User: How can a small protein cover the greasy side chains of a lycopene cyclase family protein from Enterobacterales while satisfying the polar groups among them?

Target: MSWDLILVGAGLANGLIAWRLKQRHPQMKILMLEQGASPGGNHTWSFHHHDLSAAQHQWIAPLVAHRWPGYQVIFPELMRDIDQPYYTVSAERFASQLREALGDALWLNCPVADVAPDSVRLADGATLRARAVIDGRGQRAMPGWRCAWQLFVGQEWR

Starting minibinder: HRKPTKVFVFRLRIRLPPGVSLDEILDILDVVAKLIGGNDDDDDDGSGARIRVQIFDDDDDGTIVIFFSLSVS

The two are predicted to dock like this:
Amino acid sequence: MSWDLILVGAGLANGLIAWRLKQRHPQMKILMLEQGASPGGNHTWSFHHHDLSAAQHQWIAPLVAHRWPGYQVIFPELMRDIDQPYYTVSAERFASQLREALGDALWLNCPVADVAPDSVRLADGATLRARAVIDGRGQRAMPGWRCAWQLFVGQEWR
Amino acid sequence: HRKPTKVFVFRLRIRLPPGVSLDEILDILDVVAKLIGGNDDDDDDGSGARIRVQIFDDDDDGTIVIFFSLSVS
Repeated sequence: MSWDLILVGAGLANGLIAWRLKQRHPQMKILMLEQGASPGGNHTWSFHHHDLSAAQHQWIAPLVAHRWPGYQVIFPELMRDIDQPYYTVSAERFASQLREALGDALWLNCPVADVAPDSVRLADGATLRARAVIDGRGQRAMPGWRCAWQLFVGQEWR
Repeated sequence: HRKPTKVFVFRLRIRLPPGVSLDEILDILDVVAKLIGGNDDDDDDGSGARIRVQIFDDDDDGTIVIFFSLSVS
């Protein structure tokens, strides 16, 4: 089987790409491979109302697990009204939406050995072909200065 | 002591999947960057790791060049 897009890793970036592209292009053959048992891990993401455009609010809405209308700093002599609602995207809602969007094209517990511009080799030796590959595996925190973040898609090796 | 700011930049080239416009990818990545950046409610000293996504259009063949910038202080 040949895929239009394979995403390696189900972090926030890859997950949003897969989920949104599937919404916009339901005929696209999208495969997502995740090493662990669930997408997104245990993270929660938050954003304030003005962080996103009105159009972005519309399409992100199914991922929002909680919405706060705003808050106040509560002291008798100091009252500060933070008039900016904020929203939470939970790991559970993220994973649920991905499973719904991808169905059996979300492969969990599927470690990847190698990534090439048009293929992915699984840890068990199987090779999958795709027109595009996005590699979202990587370290997010690097206390040293020699570590690197990797987002590998169609990288040419020279 | 002062630690120098280190910026790690990775350049990625992707081909757009069939029927996908650059604007769609840029819109998604803009939301990603804002969700990642919006989680920094920590204002203790303003130090730490920050992630910035810079996206450049490669007009030759629909390839997108994506730069991840990680600033560590």

Reply: Burying polar groups costs hydrogen bonds to water, which the binder must repay. All structures and outcomes here are computed predictions, not measurements.

User: The first trial makes binder substitutions F8P, R13N and F67I. Of the old residues, only F8 grazes the target, at C147. Is binding more or less avid?

Reply: More avid, the prediction suggests, so this becomes the working design. The binder shifts: P8 sits free, N13 pairs backbones with target D135, and I67 brushes A148. The pairing may help, but no substitution is isolated.

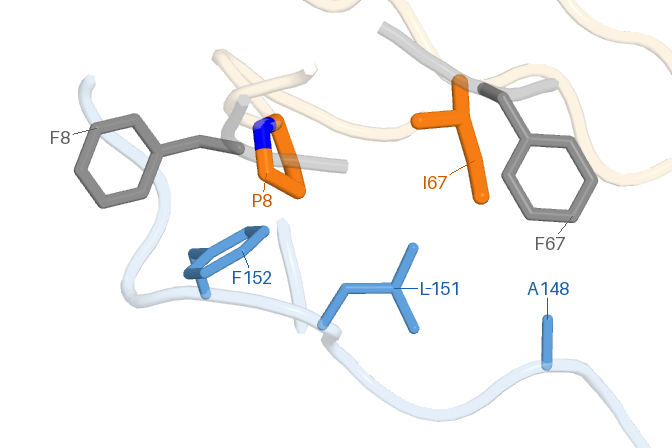
F8P and F67I near target A148, L151 and F152, with old side chains gray, new ones orange and target residues blue. In every panel, a dashed line is a polar contact in that particular model; some don't hold up in repeat predictions, and the text doesn't count them.

User: Are F10D, I36Y and F56Y harmful or helpful? F10 touches target A13, I36 touches L12, and F56 has no stable partner.

Reply: Helpful, as modelled, and all are kept. In a shifted pose, D10 loses contact, Y36 adds target W45, and Y56 meets P117 and W145. Aromatic packing plausibly contributes.

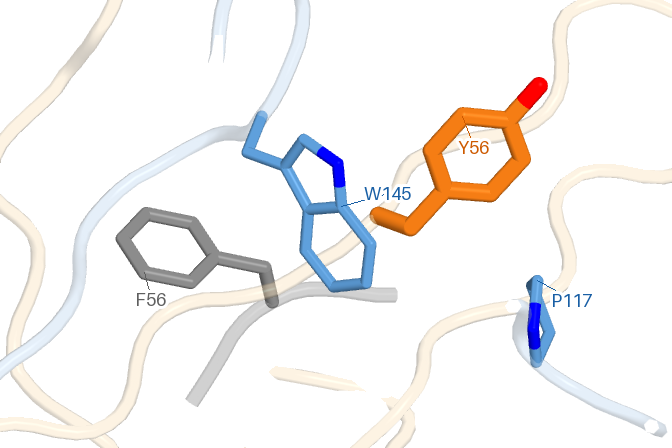
F56Y beside target P117 and W145.

User: Do T5K, N39A and V53I leave binding intact? T5 is free, N39 touches target W45, and V53 pairs backbones with A148.

Reply: Yes, predicted binding is essentially untouched, and the working design stands. K5 and A39 lack partners, while I53 keeps the backbone bond. The W45 contact from N39 seems dispensable.

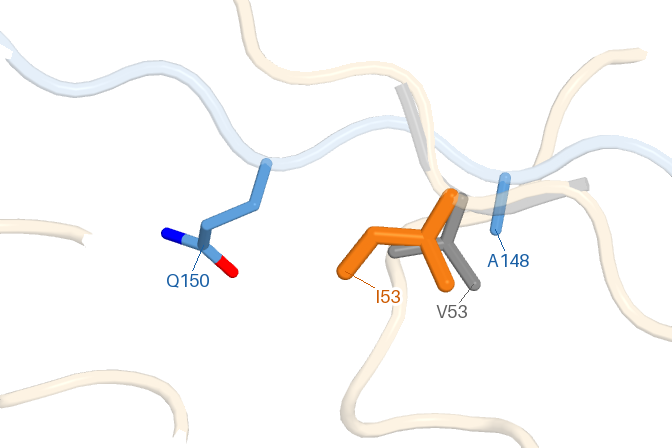
V53I beside target A148 and Q150.

User: Assess R52K, Q54S and V65L. R52 touches target Q139 and W149; Q54 meets R140 and C147; V65 meets P117, V133 and W145.

Reply: Predicted affinity holds, and none is adopted. K52 and S54 barely reach the target, while L65 engages I134 and D135, so gains may offset losses.

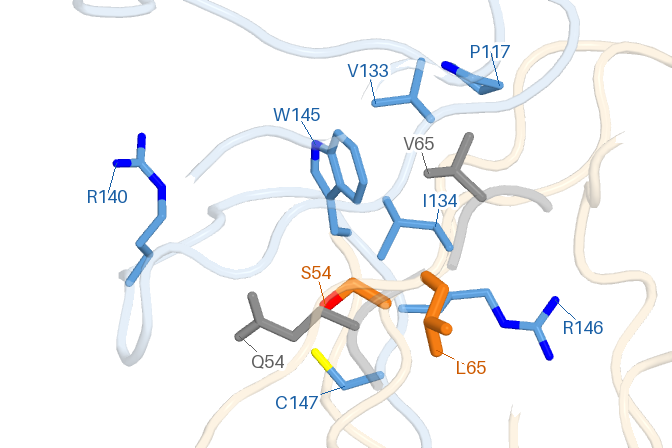
Q54S and V65L among target I134, R140, W145 and C147.

User: How does V7Y, N13S, L35M and N39A compare with the working design? V7 grazes target C147 and A148, N13 now lacks steady contact, L35 touches L12, W45 and F47, and N39 touches W45.

Reply: It outperforms it in prediction and replaces it. The pose shifts: Y7 is free, S13 pairs with target D135, M35 trades F47 for V89, and A39's backbone bonds to S46 and H48. Binder R15 also pairs with target V133, so better strand alignment may contribute.

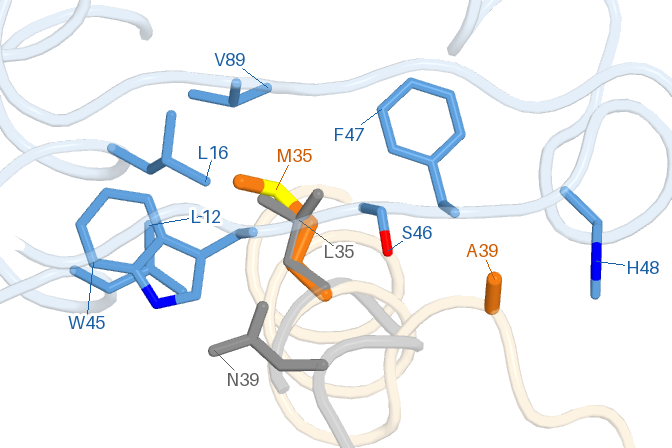
L35M and N39A among target L12, W45, S46, H48 and V89.

User: Which way does affinity move with E24D, V31R and A39F? E24 forms a salt bridge with target R24, V31 nestles among L52, Q56, W59 and I60, and A39 meets S46, H48 and Y86.

Reply: Sharply downward in prediction, so they are dropped. No reliable pose emerges, though charged arginine in valine's largely hydrophobic niche is a reasonable suspect.

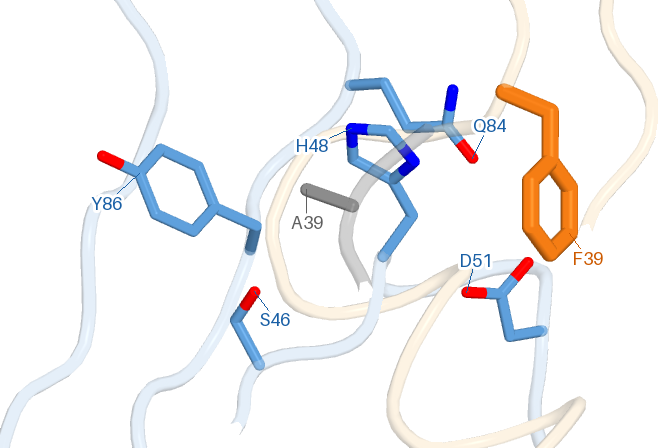
A39F overlaid on the earlier pose, near target S46, H48 and Y86.

User: After S13N and D44L, is binding more or less avid? S13 pairs with target D135; D44 lies free in a loop.

Reply: Less avid, as computed, and neither is kept. N13 retains the pairing and L44 finds no partner, so the contacts don't explain the decline.

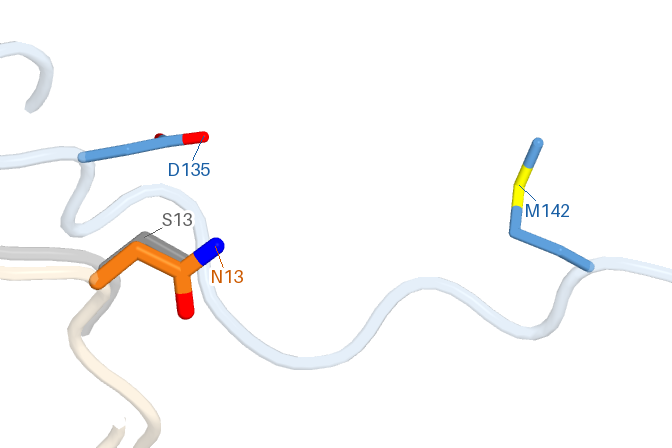
S13N beside target D135 and M142.

User: Are P18Y, G19L and A39H harmful or helpful? P18 rests on target R131, G19 grazes H25, and A39 bonds to S46 and H48.

Reply: Very harmful, as modelled, and they are discarded. Y18 and L19 keep those contacts, but H39 detaches, and the shifted binder loses its pairing with target D135. Added bulk or altered loop geometry could be responsible.

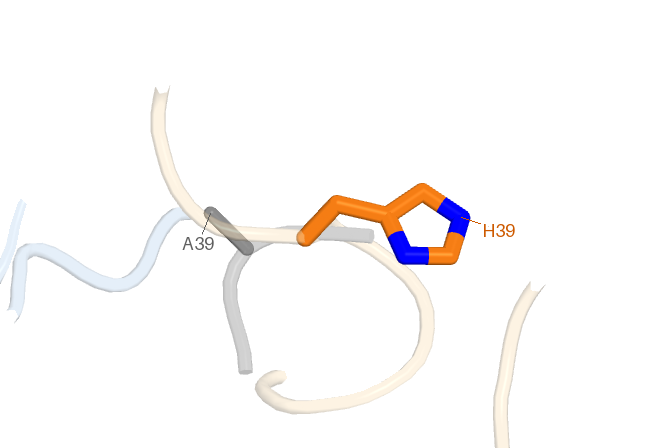
A39H, with no target residue close enough to draw.

User: Do R11V, V32A and D40A leave binding intact? R11 meets target R140 and W145, V32 touches L12, A13 and L16, and D40 grazes H48.

Reply: Yes, and predicted binding improves, so all carry forward. V11 lies along target G138, Q139 and R140, A32 keeps only A13, and A40 is free. Smaller side chains may let the helix settle, as binder I25 now reaches target I17.

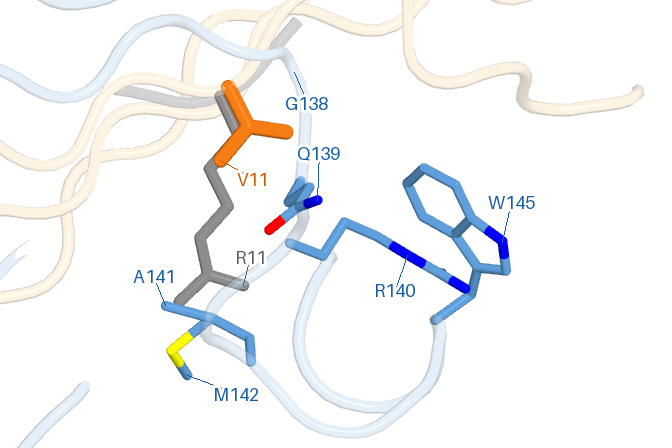
R11V beside target G138, Q139, R140 and W145.

User: Assess K6M, R15D, R52W and Q54W. K6 and R52 currently lack partners, R15 touches target P117 and A132 and pairs with V133, and Q54 grazes A148 and W149.

Reply: A large affinity loss is expected, so none is kept. The pose shifts, leaving M6 free, D15 skimming target R131 and A132, and both tryptophans skimming F152. Aspartate may be too short to replace arginine's packing.

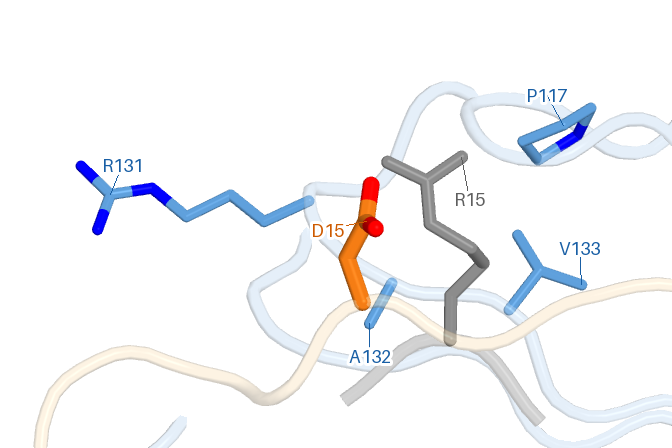
R15D near target P117, R131, A132 and V133.

User: How does the trial with I14M, D42E and A49V compare? Only I14 contacts the target, at I134.

Reply: It closely matches the working design in prediction and is set aside. M14 still covers target I134 and the others remain free, suggesting either hydrophobic side chain serves at 14.

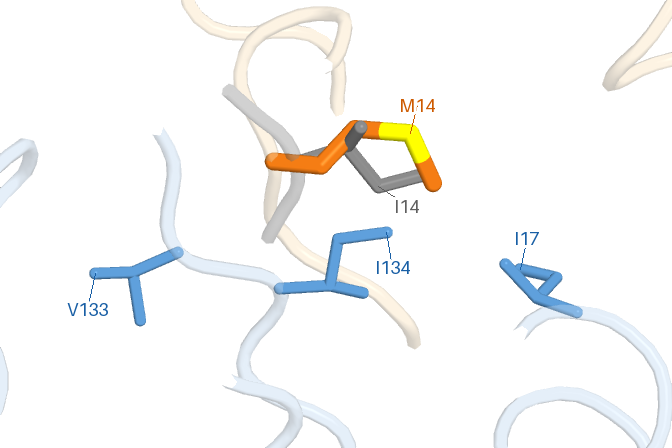
I14M beside target I17, V133 and I134.

User: Which way does affinity move with P8R, L12R, D27N and D44K? Binder L12 touches target A13 and N14, D27 bonds to Q56, and the others are free.

Reply: Steeply downward, as computed; the working design stays. In a shifted pose, R12 moves to target M142, N27 only brushes Q56 and W59, R8 grazes W149, and K44 is free. Losing leucine's packing and aspartate's hydrogen bonds probably hurts.

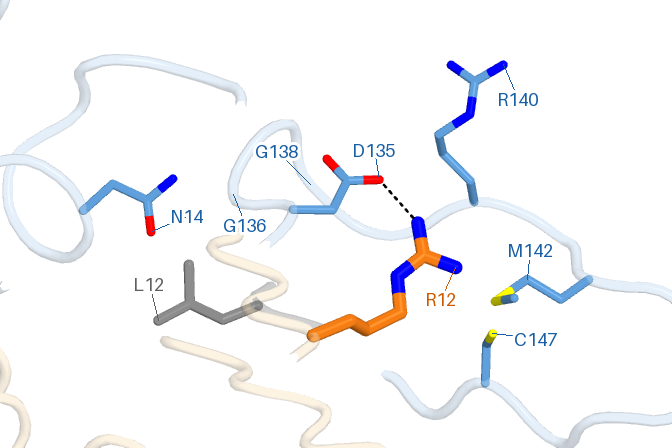
L12R among target N14, D135 and M142.

User: After E24I, K34Q and A39V, is binding more or less avid? E24 bonds to target R24 and H25, K34 bonds to D51's backbone, and A39 now grazes S46.

Reply: Less avid, by prediction, so they are dropped. I24 and Q34 still pack but lose those bonds, while V39 skims target T44 and W45. The missing polar links are a likely cause.

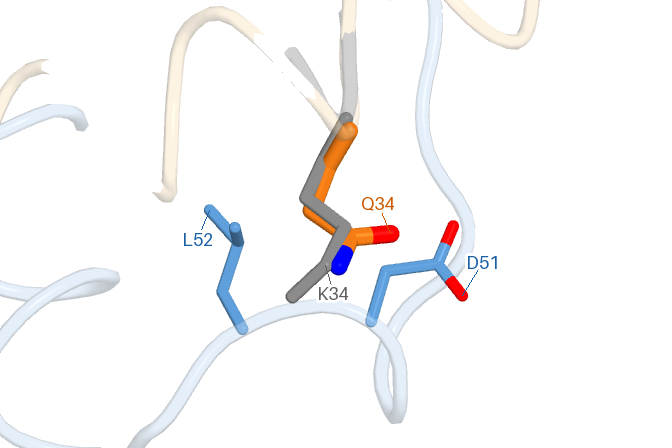
K34Q beside target D51 and L52.

User: Are G37A and D44L harmful or helpful? Neither old residue steadily touches the target.

Reply: Helpful, the prediction says, and both are kept. Neither new residue makes steady contact, but binder I51, R52 and Q54 engage target V153, F152 and Q150, respectively. Alanine may stabilize the helix, an indirect effect this trial cannot separate from D44L.

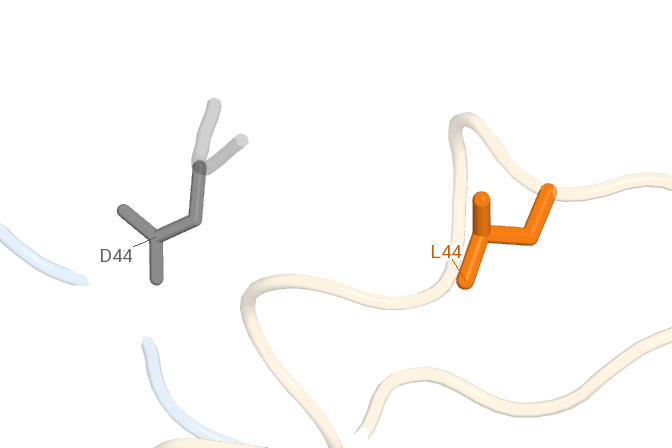
D44L, with no target residue close enough to draw.

User: Do I14Y, I51T, R52E and I55V leave binding intact? I14 touches target I134, I51 pairs with V153, R52 meets Q150 and F152, and I55 pairs with A148 and W149.

Reply: No, predicted binding is severely impaired, and none is adopted. The binder shifts: Y14 meets target P117 and V133, T51 and V55 detach, and E52 skims V153 and Q155. Unzipping the second strand probably matters.

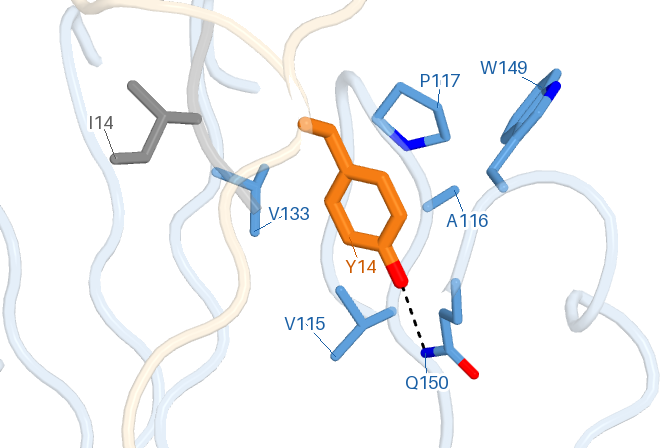
I14Y near target P117 and V133.

User: Assess S13N, A49V and D57E. S13 and D57 pair with target D135 and R146, respectively; A49 grazes G154 and Q155.

Reply: Affinity is expected to hold, and the working design stands. N13 adds a bond to target Q139, V49 is free, and E57 keeps only glancing contacts. The new bond may offset lost strand pairing.

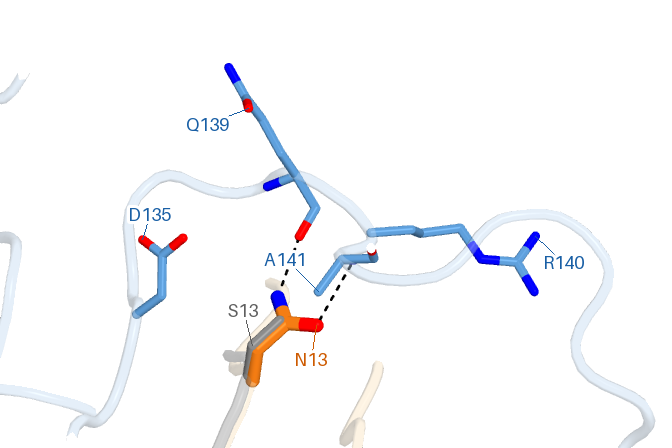
S13N beside target D135 and Q139.

User: How does the trial with R15Y, V20Y and L29F compare? R15 meets target P117, A132 and V133, V20 touches L21 and H25, and L29 touches A13 and I17.

Reply: It falls far short in prediction and is discarded. Y15 still pairs with target V133, Y20 turns to R131, and F29 keeps only I17. The rings may crowd the interface, since binder P17 loses target L5 and M28.

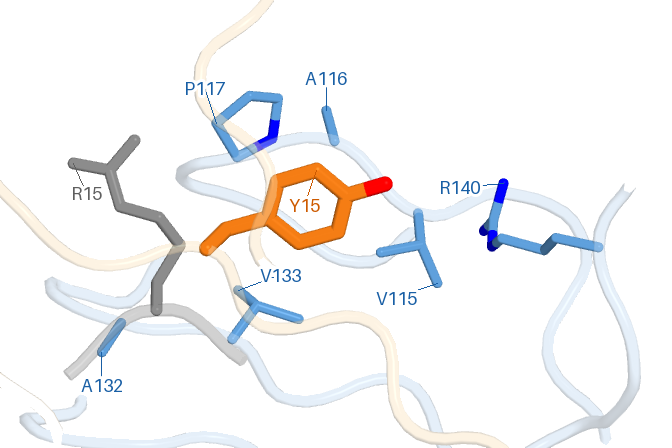
R15Y among target V115, P117, A132 and V133.

User: Which way does affinity move with P17S, A39L and V65L? P17 sits against target L5, M28 and A132, A39 now touches W45, and V65 touches W145.

Reply: Far downward, as modelled, so none is kept. S17 meets only target R131, L39 adds H43, and L65 retains W145. Losing proline's rigidity and nonpolar packing is a plausible cause.

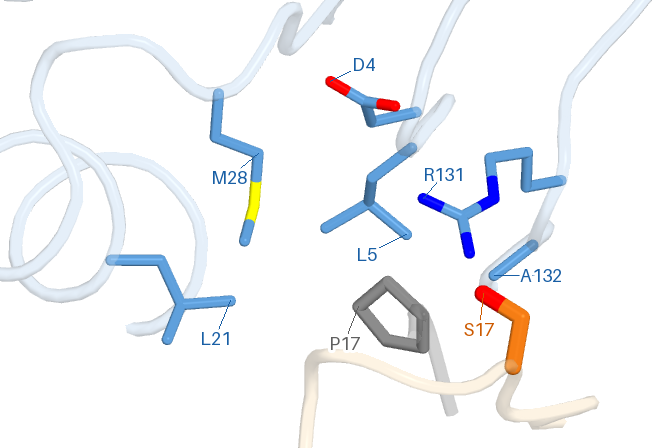
P17S near target L5, M28, R131 and A132.

User: Which design is best overall, and what does this target want?

Reply: The working design last updated by G37A and D44L, predicted to bind far better than the start: HRKPTKYPVDVLSIRLPPGVSLDEILDILDVAAKMYAGAADDDLDGSGARIRVQIYDDDDDGTIVIIFSLSVS

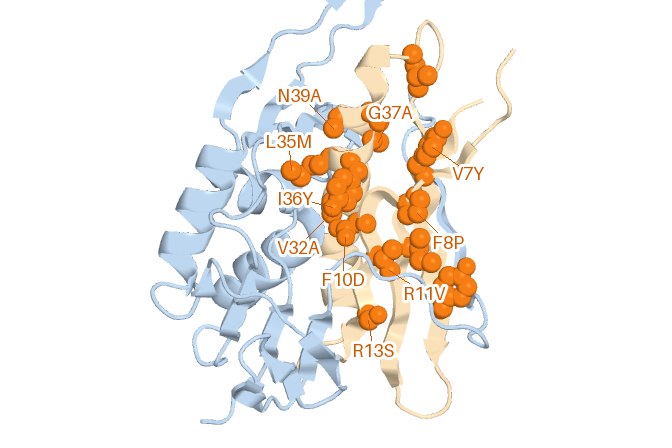
The final complex, with the target pale blue, the binder pale orange and side chains that differ from the start as orange spheres.

The predictions favor a binder helix that presents nonpolar I25, I28, L29, V31 and M35 to the target surface around L12, I17, L21, W45 and W59. Beside these, they favor charged E24, D27 and K34, bonding to target R24, Q56 and D51, respectively.

They also favor backbone pairing: binder S13 and R15 with target D135 and V133, and binder I51, V53, I55 and D57 along target R146 to V153. Hydrophobic binder L12 and I14, rigid P17, compact V20 and aromatic Y36 and Y56 add packing.

They disfavor charge at binder 12 or 31, acids at 15 or 52, bulky residues in the 18–20 loop, and enlarging A39. Because the substitutions come in groups, each of these preferences remains an inference.